The target is profilin, a small actin-binding protein, here from the bony fish group Osteoglossocephalai. The site combines a helix, neighboring strands and a loop, and the binder is a nanobody. All structures and binding effects described here are inferred by computation, not observed in experiments.

Target sequence: MNQFHNLINDCLIDTKHVESAAILVAKTATVTAASARFQVLPSQAQMFVDAFKNTTLTRERGFHFQDKAYACVRADRNSIYCKYATRGLIMVKTALYIIVATYNDSMYPSVCVEAVEKLAVYLKEKGK

Starting nanobody: QVQLQESGGGLVQAGGSLRLSCAASGSTISDYEMGWYRQAPGKQRELVAVIFFELTHYADSVKGRFTISRDNAKNTVYLQMDSLRPEDTAVYYCNAKNPFSRSRQYWGQGTQVTVSS

Predicted structure:
């Protein structure tokens, strides 16, 4: 288990407001760690990377993932927030990585987003 | 500094509808988590709904009946309350907090909602 698994568990899952999470290498679109039972296929990892390449299009079209058509509520250079009813999908990009997280209807979106953004700041401070 | 002013409360029959408004001034609220909380006599204040950007969360007791929304151009948050029940009777408070600054949050003065049977 690499250090990214520990970061996912300690910084995201343990908040109780992140249902699933993964950390991707942005350059190669590869999953470097994921929370238990969160399966991100290589094609899906590439879709997360591609969402940041044209954020205007992502904002307009939303984001389809695992049979859900998420509406995009924020898309800028480093942060994409999406919702599907009362569920959500949060993506935050650092220099080297993309952090992906979901939350369900029993979870607070602001706590999920805050946890992901804090982890992103931590990685950026480490040069990543 | 953020100042919050609720409006739209009143007396309504069970099964009816009300729309609460929370007008914010002093700062834009687009980056804030905005929320509605309520307090019935003799009870603790409880969450009703929160919105952060367009991401929402509802208390189980109001899911499917209440809808929170925001209009950033008007710096205003709304609570649409449908299928009202007598147990929804309470003072409803608007709340604003920055999720990245745990020590700073703001409350309105509250608006009374009374649902008659």
């Amino acid at each position: 288990m690499n250090q990214f698994h520990n970061l996912i568990n300690d910084c995201l899952i343990d908040t109780k407001h992140v249902e699933s999470a993964a950390i991707l290498v942005a350059k190669t679109a590869t999953v470097t760690a994921a929370s238990a039972r969160f399966q991100v296929l290589p094609s899906q990892a590439q879709m997360f990377v591609d969402a940041f390449k044209n954020t205007t299009l992502t904002r307009e079209r939303g984001f389809h993932f695992q049979d859900k058509a998420y509406a995009c509520v924020r898309a800028d250079r480093n942060s994409i927030y999406c919702k599907y009813a009362t569920r959500g999908l949060i993506m935050v990009k650092t220099a080297l990585y993309i952090i992906v997280a979901t939350y369900n209807d029993s979870m607070y979106p602001s706590v999920c987003v805050e946890a992901v953004e804090k982890l992103a700041v931590y990685l950026k401070e480490k040069g990543k | 500094q953020v100042q919050l002013q609720e409006s739209g409360g009143g007396l309504v029959q069970a099964g009816g509808s009300l729309r609460l408004s929370c007008a914010a001034s002093g700062s834009t609220i687009s980056d804030y988590e905005m929320g509605w909380y309520r307090q019935a006599p003799g009870k603790q204040r409880e969450l009703v709904a929160v919105i952060f950007f367009e991401l929402t969360h509802y208390a189980d007791s109001v899911k499917g009946r209440f809808t929170i929304s925001r209009d950033n151009a008007k710096n205003t948050v709304y609570l649409q309350m449908d299928s009202l029940r007598p147990e929804d009777t309470a003072v409803y408070y608007c709340n604003a907090k920055n999720p990245f600054s745990r020590s700073r949050q703001y409350w309105g003065q509250g608006t009374q909602v009374t649902v008659s049977s």

Residues are numbered sequentially along each chain, without an antibody scheme. At the start, the binder's CDR2 loop makes most of the contacts, reaching from target strand residues Val73 and Tyr81 to the loop and helix around Pro109. Each candidate is made from the best design so far, called the parent, and compared with it.

What happens when CDR2 takes F52I, L55M and H57Y together?

Prediction: The candidate comes out far behind. In the parent, binder Phe52 rests on target Ser110 and Val113, binder Leu55 lies among target Val73, Lys83, Tyr103 and Pro109, and binder His57 hydrogen-bonds to the target loop's backbone. The candidate has no reliable pose, so no single edit can be blamed.

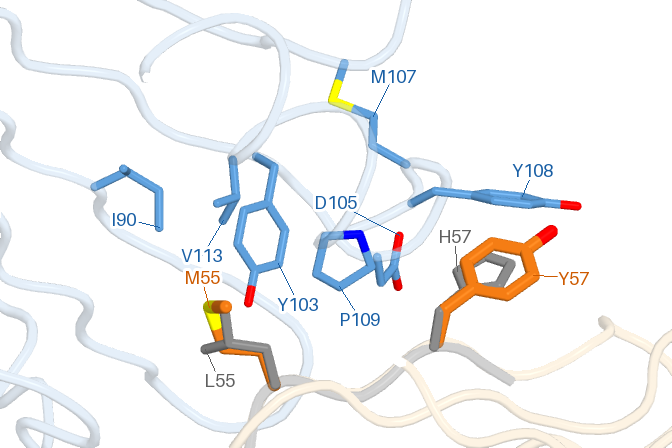
L55M and H57Y near target Tyr103, Asp105 and Pro109, with old side chains gray, new ones orange and target residues blue. Each close-up shows one of several predicted models, with close polar atoms joined by dashes; the text goes by what most predictions agree on, which may be fewer bonds.

How does the binder respond to T56G in CDR2 and F100P in CDR3?

Prediction: The pair is neutral, and the parent stays. Binder position 56 only grazes the target either way. Binder Phe100 lies against target Glu114 and Glu117, whereas proline merely brushes Glu114, which suggests that the ring contributes little.

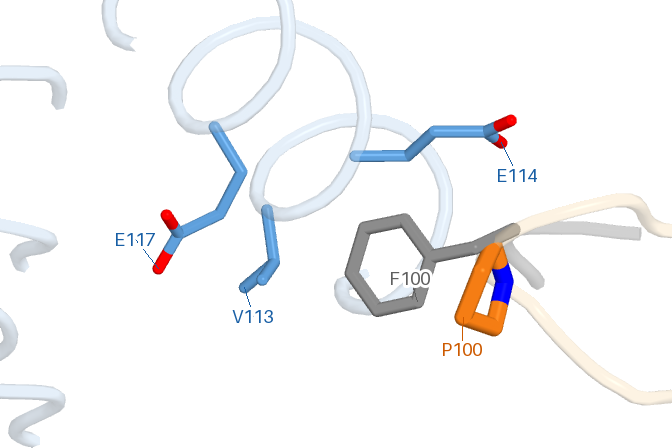
F100P beside target Val113, Glu114 and Glu117.

What about one edit in each CDR: E33T, F53Y and P99H?

Prediction: The combination is strongly deleterious. The parent's Glu33 hydrogen-bonds to target Ser110, its Phe53 leans on target Arg74 and Tyr81, and its Pro99 skims the helix. Threonine may be too short to keep that bond, but the candidate cannot be placed well enough to tell.

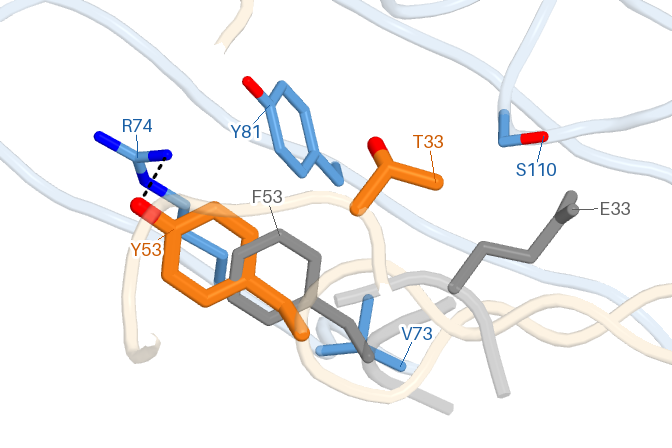
F53Y and E33T with target Arg74, Tyr81 and Ser110.

Where do the hydrophobic exchanges L55F, P99L and F100I lead?

Prediction: This candidate falls behind, with no dependable pose. A rigid ring may fit poorly where binder Leu55 sits between target Val73 and Pro109, although the two CDR3 edits facing the helix could also be responsible.

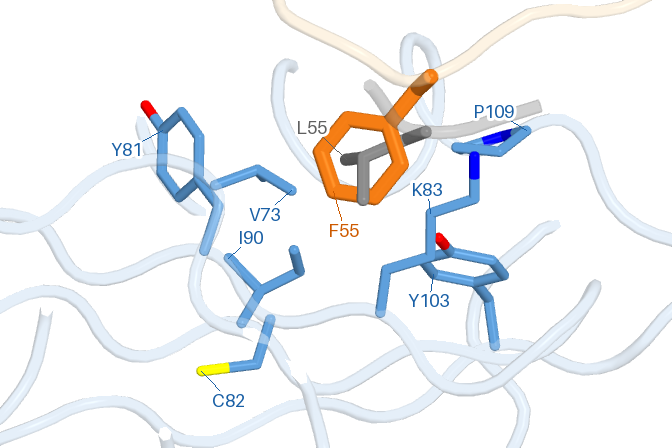
L55F among target Val73, Lys83, Tyr103 and Pro109.

What if F52N and L55Q put amides into CDR2?

Prediction: They greatly destabilize the modelled complex. Binder Phe52 and Leu55 cover nonpolar surface that includes target Val113, Val73 and Pro109. The new contacts are uncertain, but polar amides would plausibly give up water there for little return.

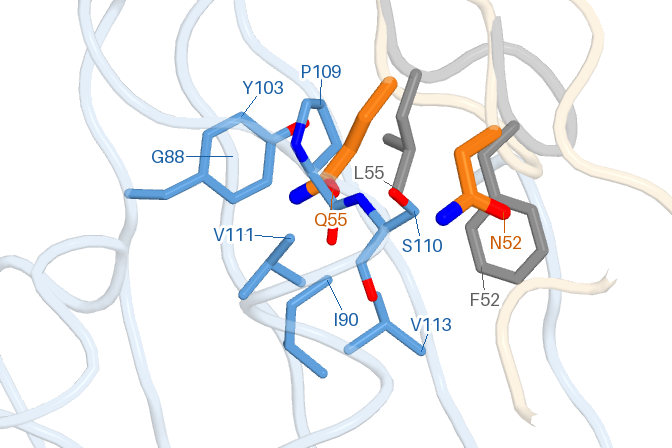
L55Q and F52N, laid onto the parent's pose, near target Tyr103, Pro109 and Val113.

How do H57N and R102L fare?

Prediction: They come out far behind. Removing binder Arg102 should ease repulsion from target Lys118, yet no convincing pose emerges. Suspicion falls on the loss of binder His57, which bonds to the backbone of target Asp105 and Met107 and lies along Ser106 through Pro109. Asparagine may lack the reach.

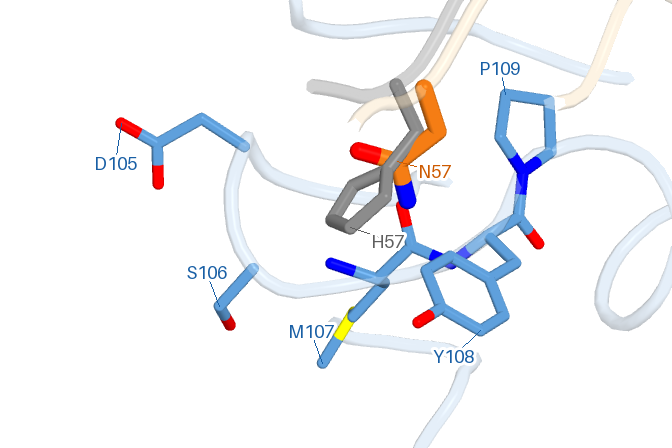
H57N beside target Asp105, Met107 and Tyr108.

And F52T, H57Q and R102D?

Prediction: This set is strongly deleterious, so the starting design remains the parent. Aspartate could in principle attract target Lys118, but the binder also surrenders the rings that meet the target's helix and loop. Their loss is a likely cause, though the new arrangement is unresolved.

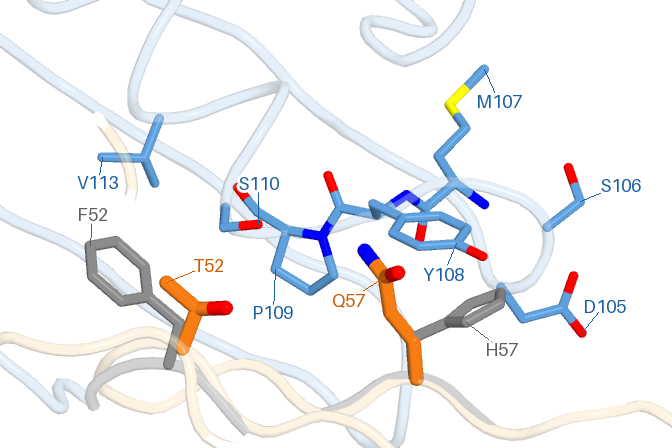
H57Q and F52T, overlaid on the parent's pose, with target Asp105, Tyr108, Ser110 and Val113.

What follows from pairing F53Y with P99I?

Prediction: The candidate comes out ahead and becomes the parent. Binder Tyr53 keeps the ring against target Arg74 and Tyr81 and adds a hydrogen bond to Arg74. Binder Ile99 settles onto target Ser110 and Glu114, which proline scarcely reaches. Together these gains appear to outweigh binder Leu55 losing target Tyr103 and binder Tyr58 losing target Thr86. The earlier setback involving F53Y therefore probably depends on its companion edits.

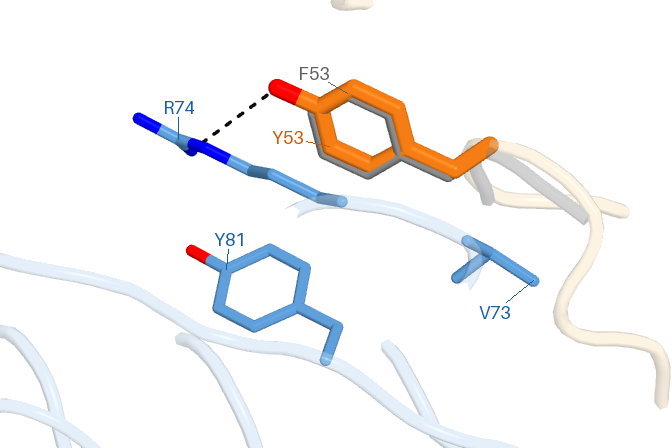
F53Y with target Val73, Arg74 and Tyr81.

What does the reversal Y53F do alongside F100L?

Prediction: The result is about even, and the parent is kept. Binder Phe53 loses the hydrogen bond to target Arg74 but retains the packing, while binder Leu100 meets target Glu117 as phenylalanine does. This hints that binder Ile99 matters more than the hydroxyl, though neither is tested alone.

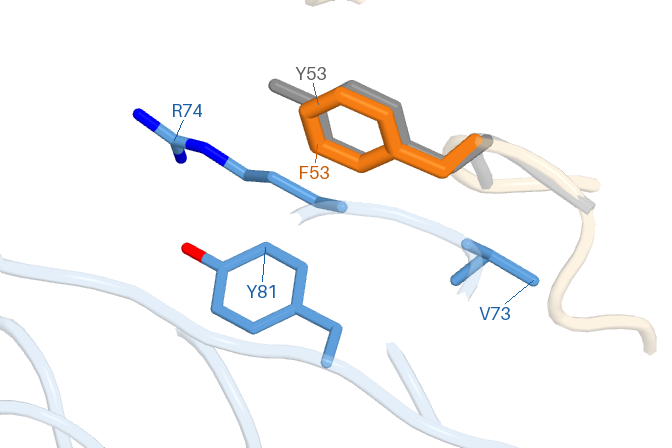
Y53F next to target Val73, Arg74 and Tyr81.

How does the complex take Y53R, T56L and I99F?

Prediction: The edits are expected to destabilize it severely, and no trustworthy pose remains. Binder Arg53 would bring positive charge toward target Arg74, binder Phe99 might crowd the helix, and binder Leu56 adds bulk where threonine makes only glancing contact. Any of these could contribute.

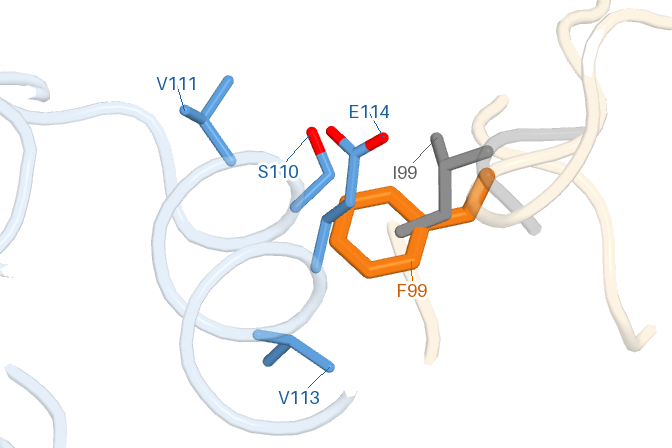
I99F, placed on the parent's pose, near target Ser110, Val113 and Glu114.

What does L55M do by itself?

Prediction: It stabilizes the modelled complex and is carried forward. In this parent, binder Leu55 touches target Val73, Lys83 and Pro109. Methionine gives up Lys83, keeps the others and reaches target Tyr81 and Tyr103. Its longer, flexible chain seems to suit this largely hydrophobic patch. The first candidate also contains L55M, a reminder that a group of edits can hide a useful member.

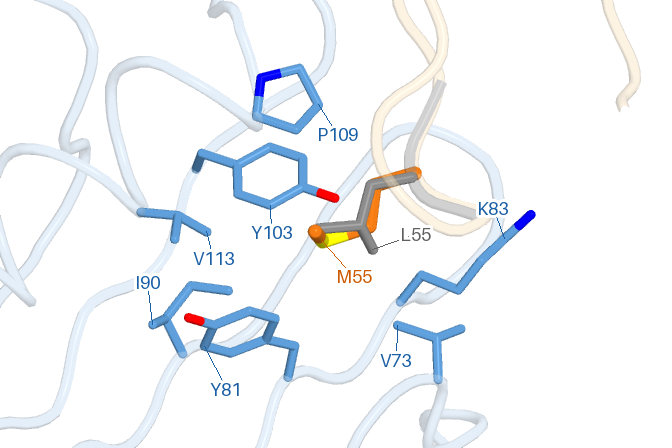
L55M among target Val73, Tyr81, Tyr103 and Pro109.

At the same position, what about M55Y?

Prediction: This single edit is highly deleterious. The packing of binder Met55 against the target's tyrosines gives way to an uncertain pose. A broad, stiff ring with a polar tip probably cannot follow methionine's path.

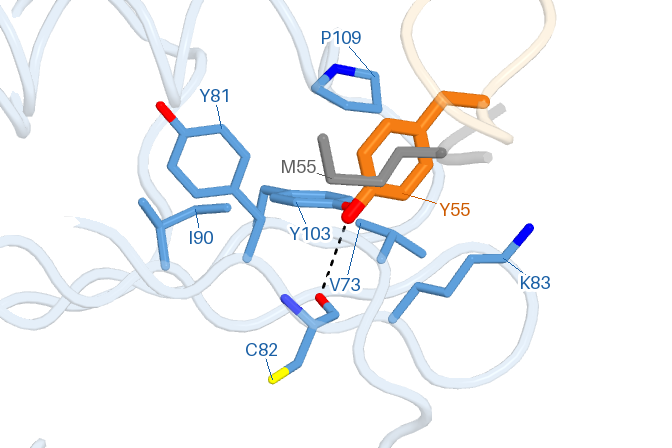
M55Y surrounded by target Val73, Tyr81, Tyr103 and Pro109.

What comes of H57K, R102G and R104K?

Prediction: The trio is beneficial and forms the new parent. Binder Lys57 keeps the hydrogen bond to the backbone of target Asp105 and still rests on target Met107 and Tyr108, but loses the Met107 bond and the Ser106 contact. Binder Met55 picks up target Lys83. Binder positions 102 and 104 have no lasting contact before or after. The contacts do not clearly explain the gain, and no one edit can claim it.

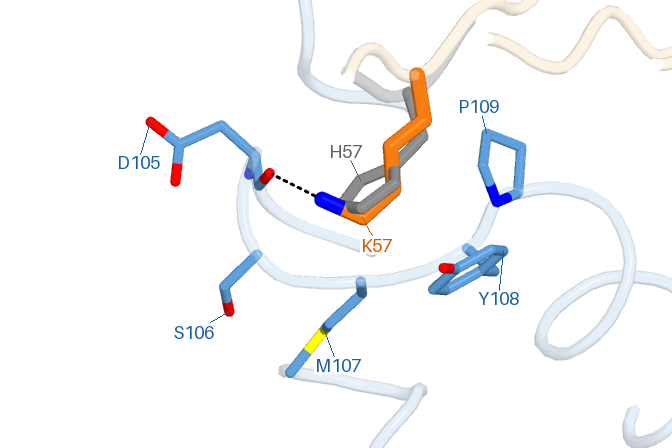
H57K along target Asp105, Met107 and Tyr108.

How does CDR2 behave with F52L, M55W and K57L?

Prediction: The candidate lands far behind, in a shifted pose. Binder Leu52 loses target Tyr81, binder Trp55 trades target Lys83 and Tyr103 for Val113, and binder Leu57 makes no bond to target Asp105. Binder Glu33 leaves target Ser110 and comes near the like-charged target Glu114, while binder Leu47 leaves target Tyr108. New salt bridges, from binder Asp31 to target Arg74 and binder Glu54 to target Lys83, apparently cannot compensate. Tryptophan's bulk may drive the shift, but it is not tested alone.

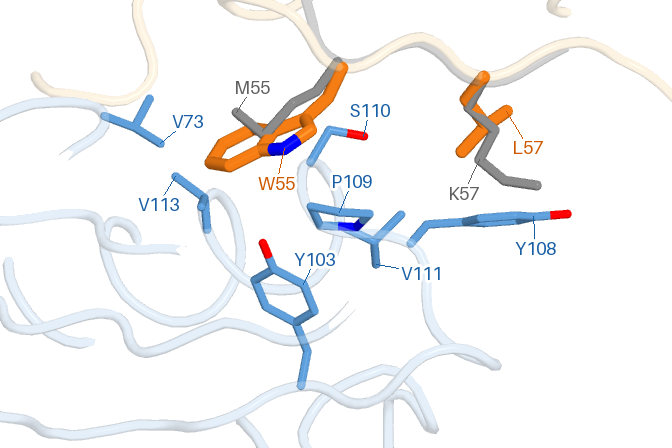
M55W and K57L, with the old binder laid onto the new pose, near target Val73, Tyr108, Pro109 and Val113.

What is the effect of T28S in CDR1?

Prediction: It is neutral and is not kept. Neither side chain steadily touches the target, so removing a methyl group presumably matters little.

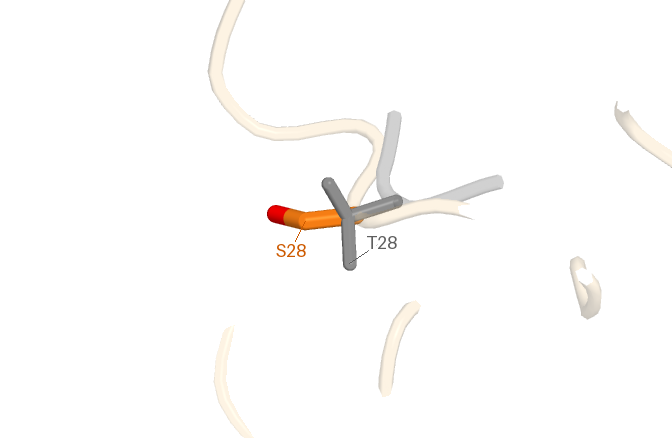
T28S, with no target residue near enough to draw.

The best design overall carries F53Y, L55M, H57K, P99I, R102G and R104K. It comes out far ahead of the start in the prediction, with a confidently modelled interface.

Final nanobody: QVQLQESGGGLVQAGGSLRLSCAASGSTISDYEMGWYRQAPGKQRELVAVIFYEMTKYADSVKGRFTISRDNAKNTVYLQMDSLRPEDTAVYYCNAKNIFSGSKQYWGQGTQVTVSS

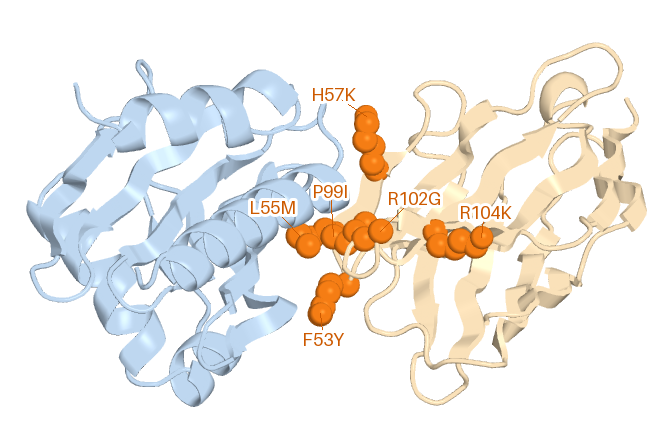
The final complex, with the target pale blue, the binder pale orange and side chains that differ from the start as orange spheres.

What, then, does this target want? The predictions favor an interface centered on CDR2. The clearest preference is at binder position 55, for a flexible, nonpolar methionine among target Val73, Tyr81, Tyr103 and Pro109. The favored designs keep Phe52 against the target helix, phenylalanine or tyrosine at 53 against target Arg74 and Tyr81, and lysine or histidine at 57 to reach the backbone of target Asp105. Around this core, binder Glu33 bonds to target Ser110, binder Ile99 covers the helix, and binder Leu47 and Val50 meet target Tyr108. Binder positions 28, 56 and 100 appear more forgiving.

The predictions argue against tyrosine at binder position 55. Less directly, because the edits come in groups, they also disfavor other rings or an amide there, smaller side chains at 52, arginine at 53, and loss of the backbone hydrogen bond from 57.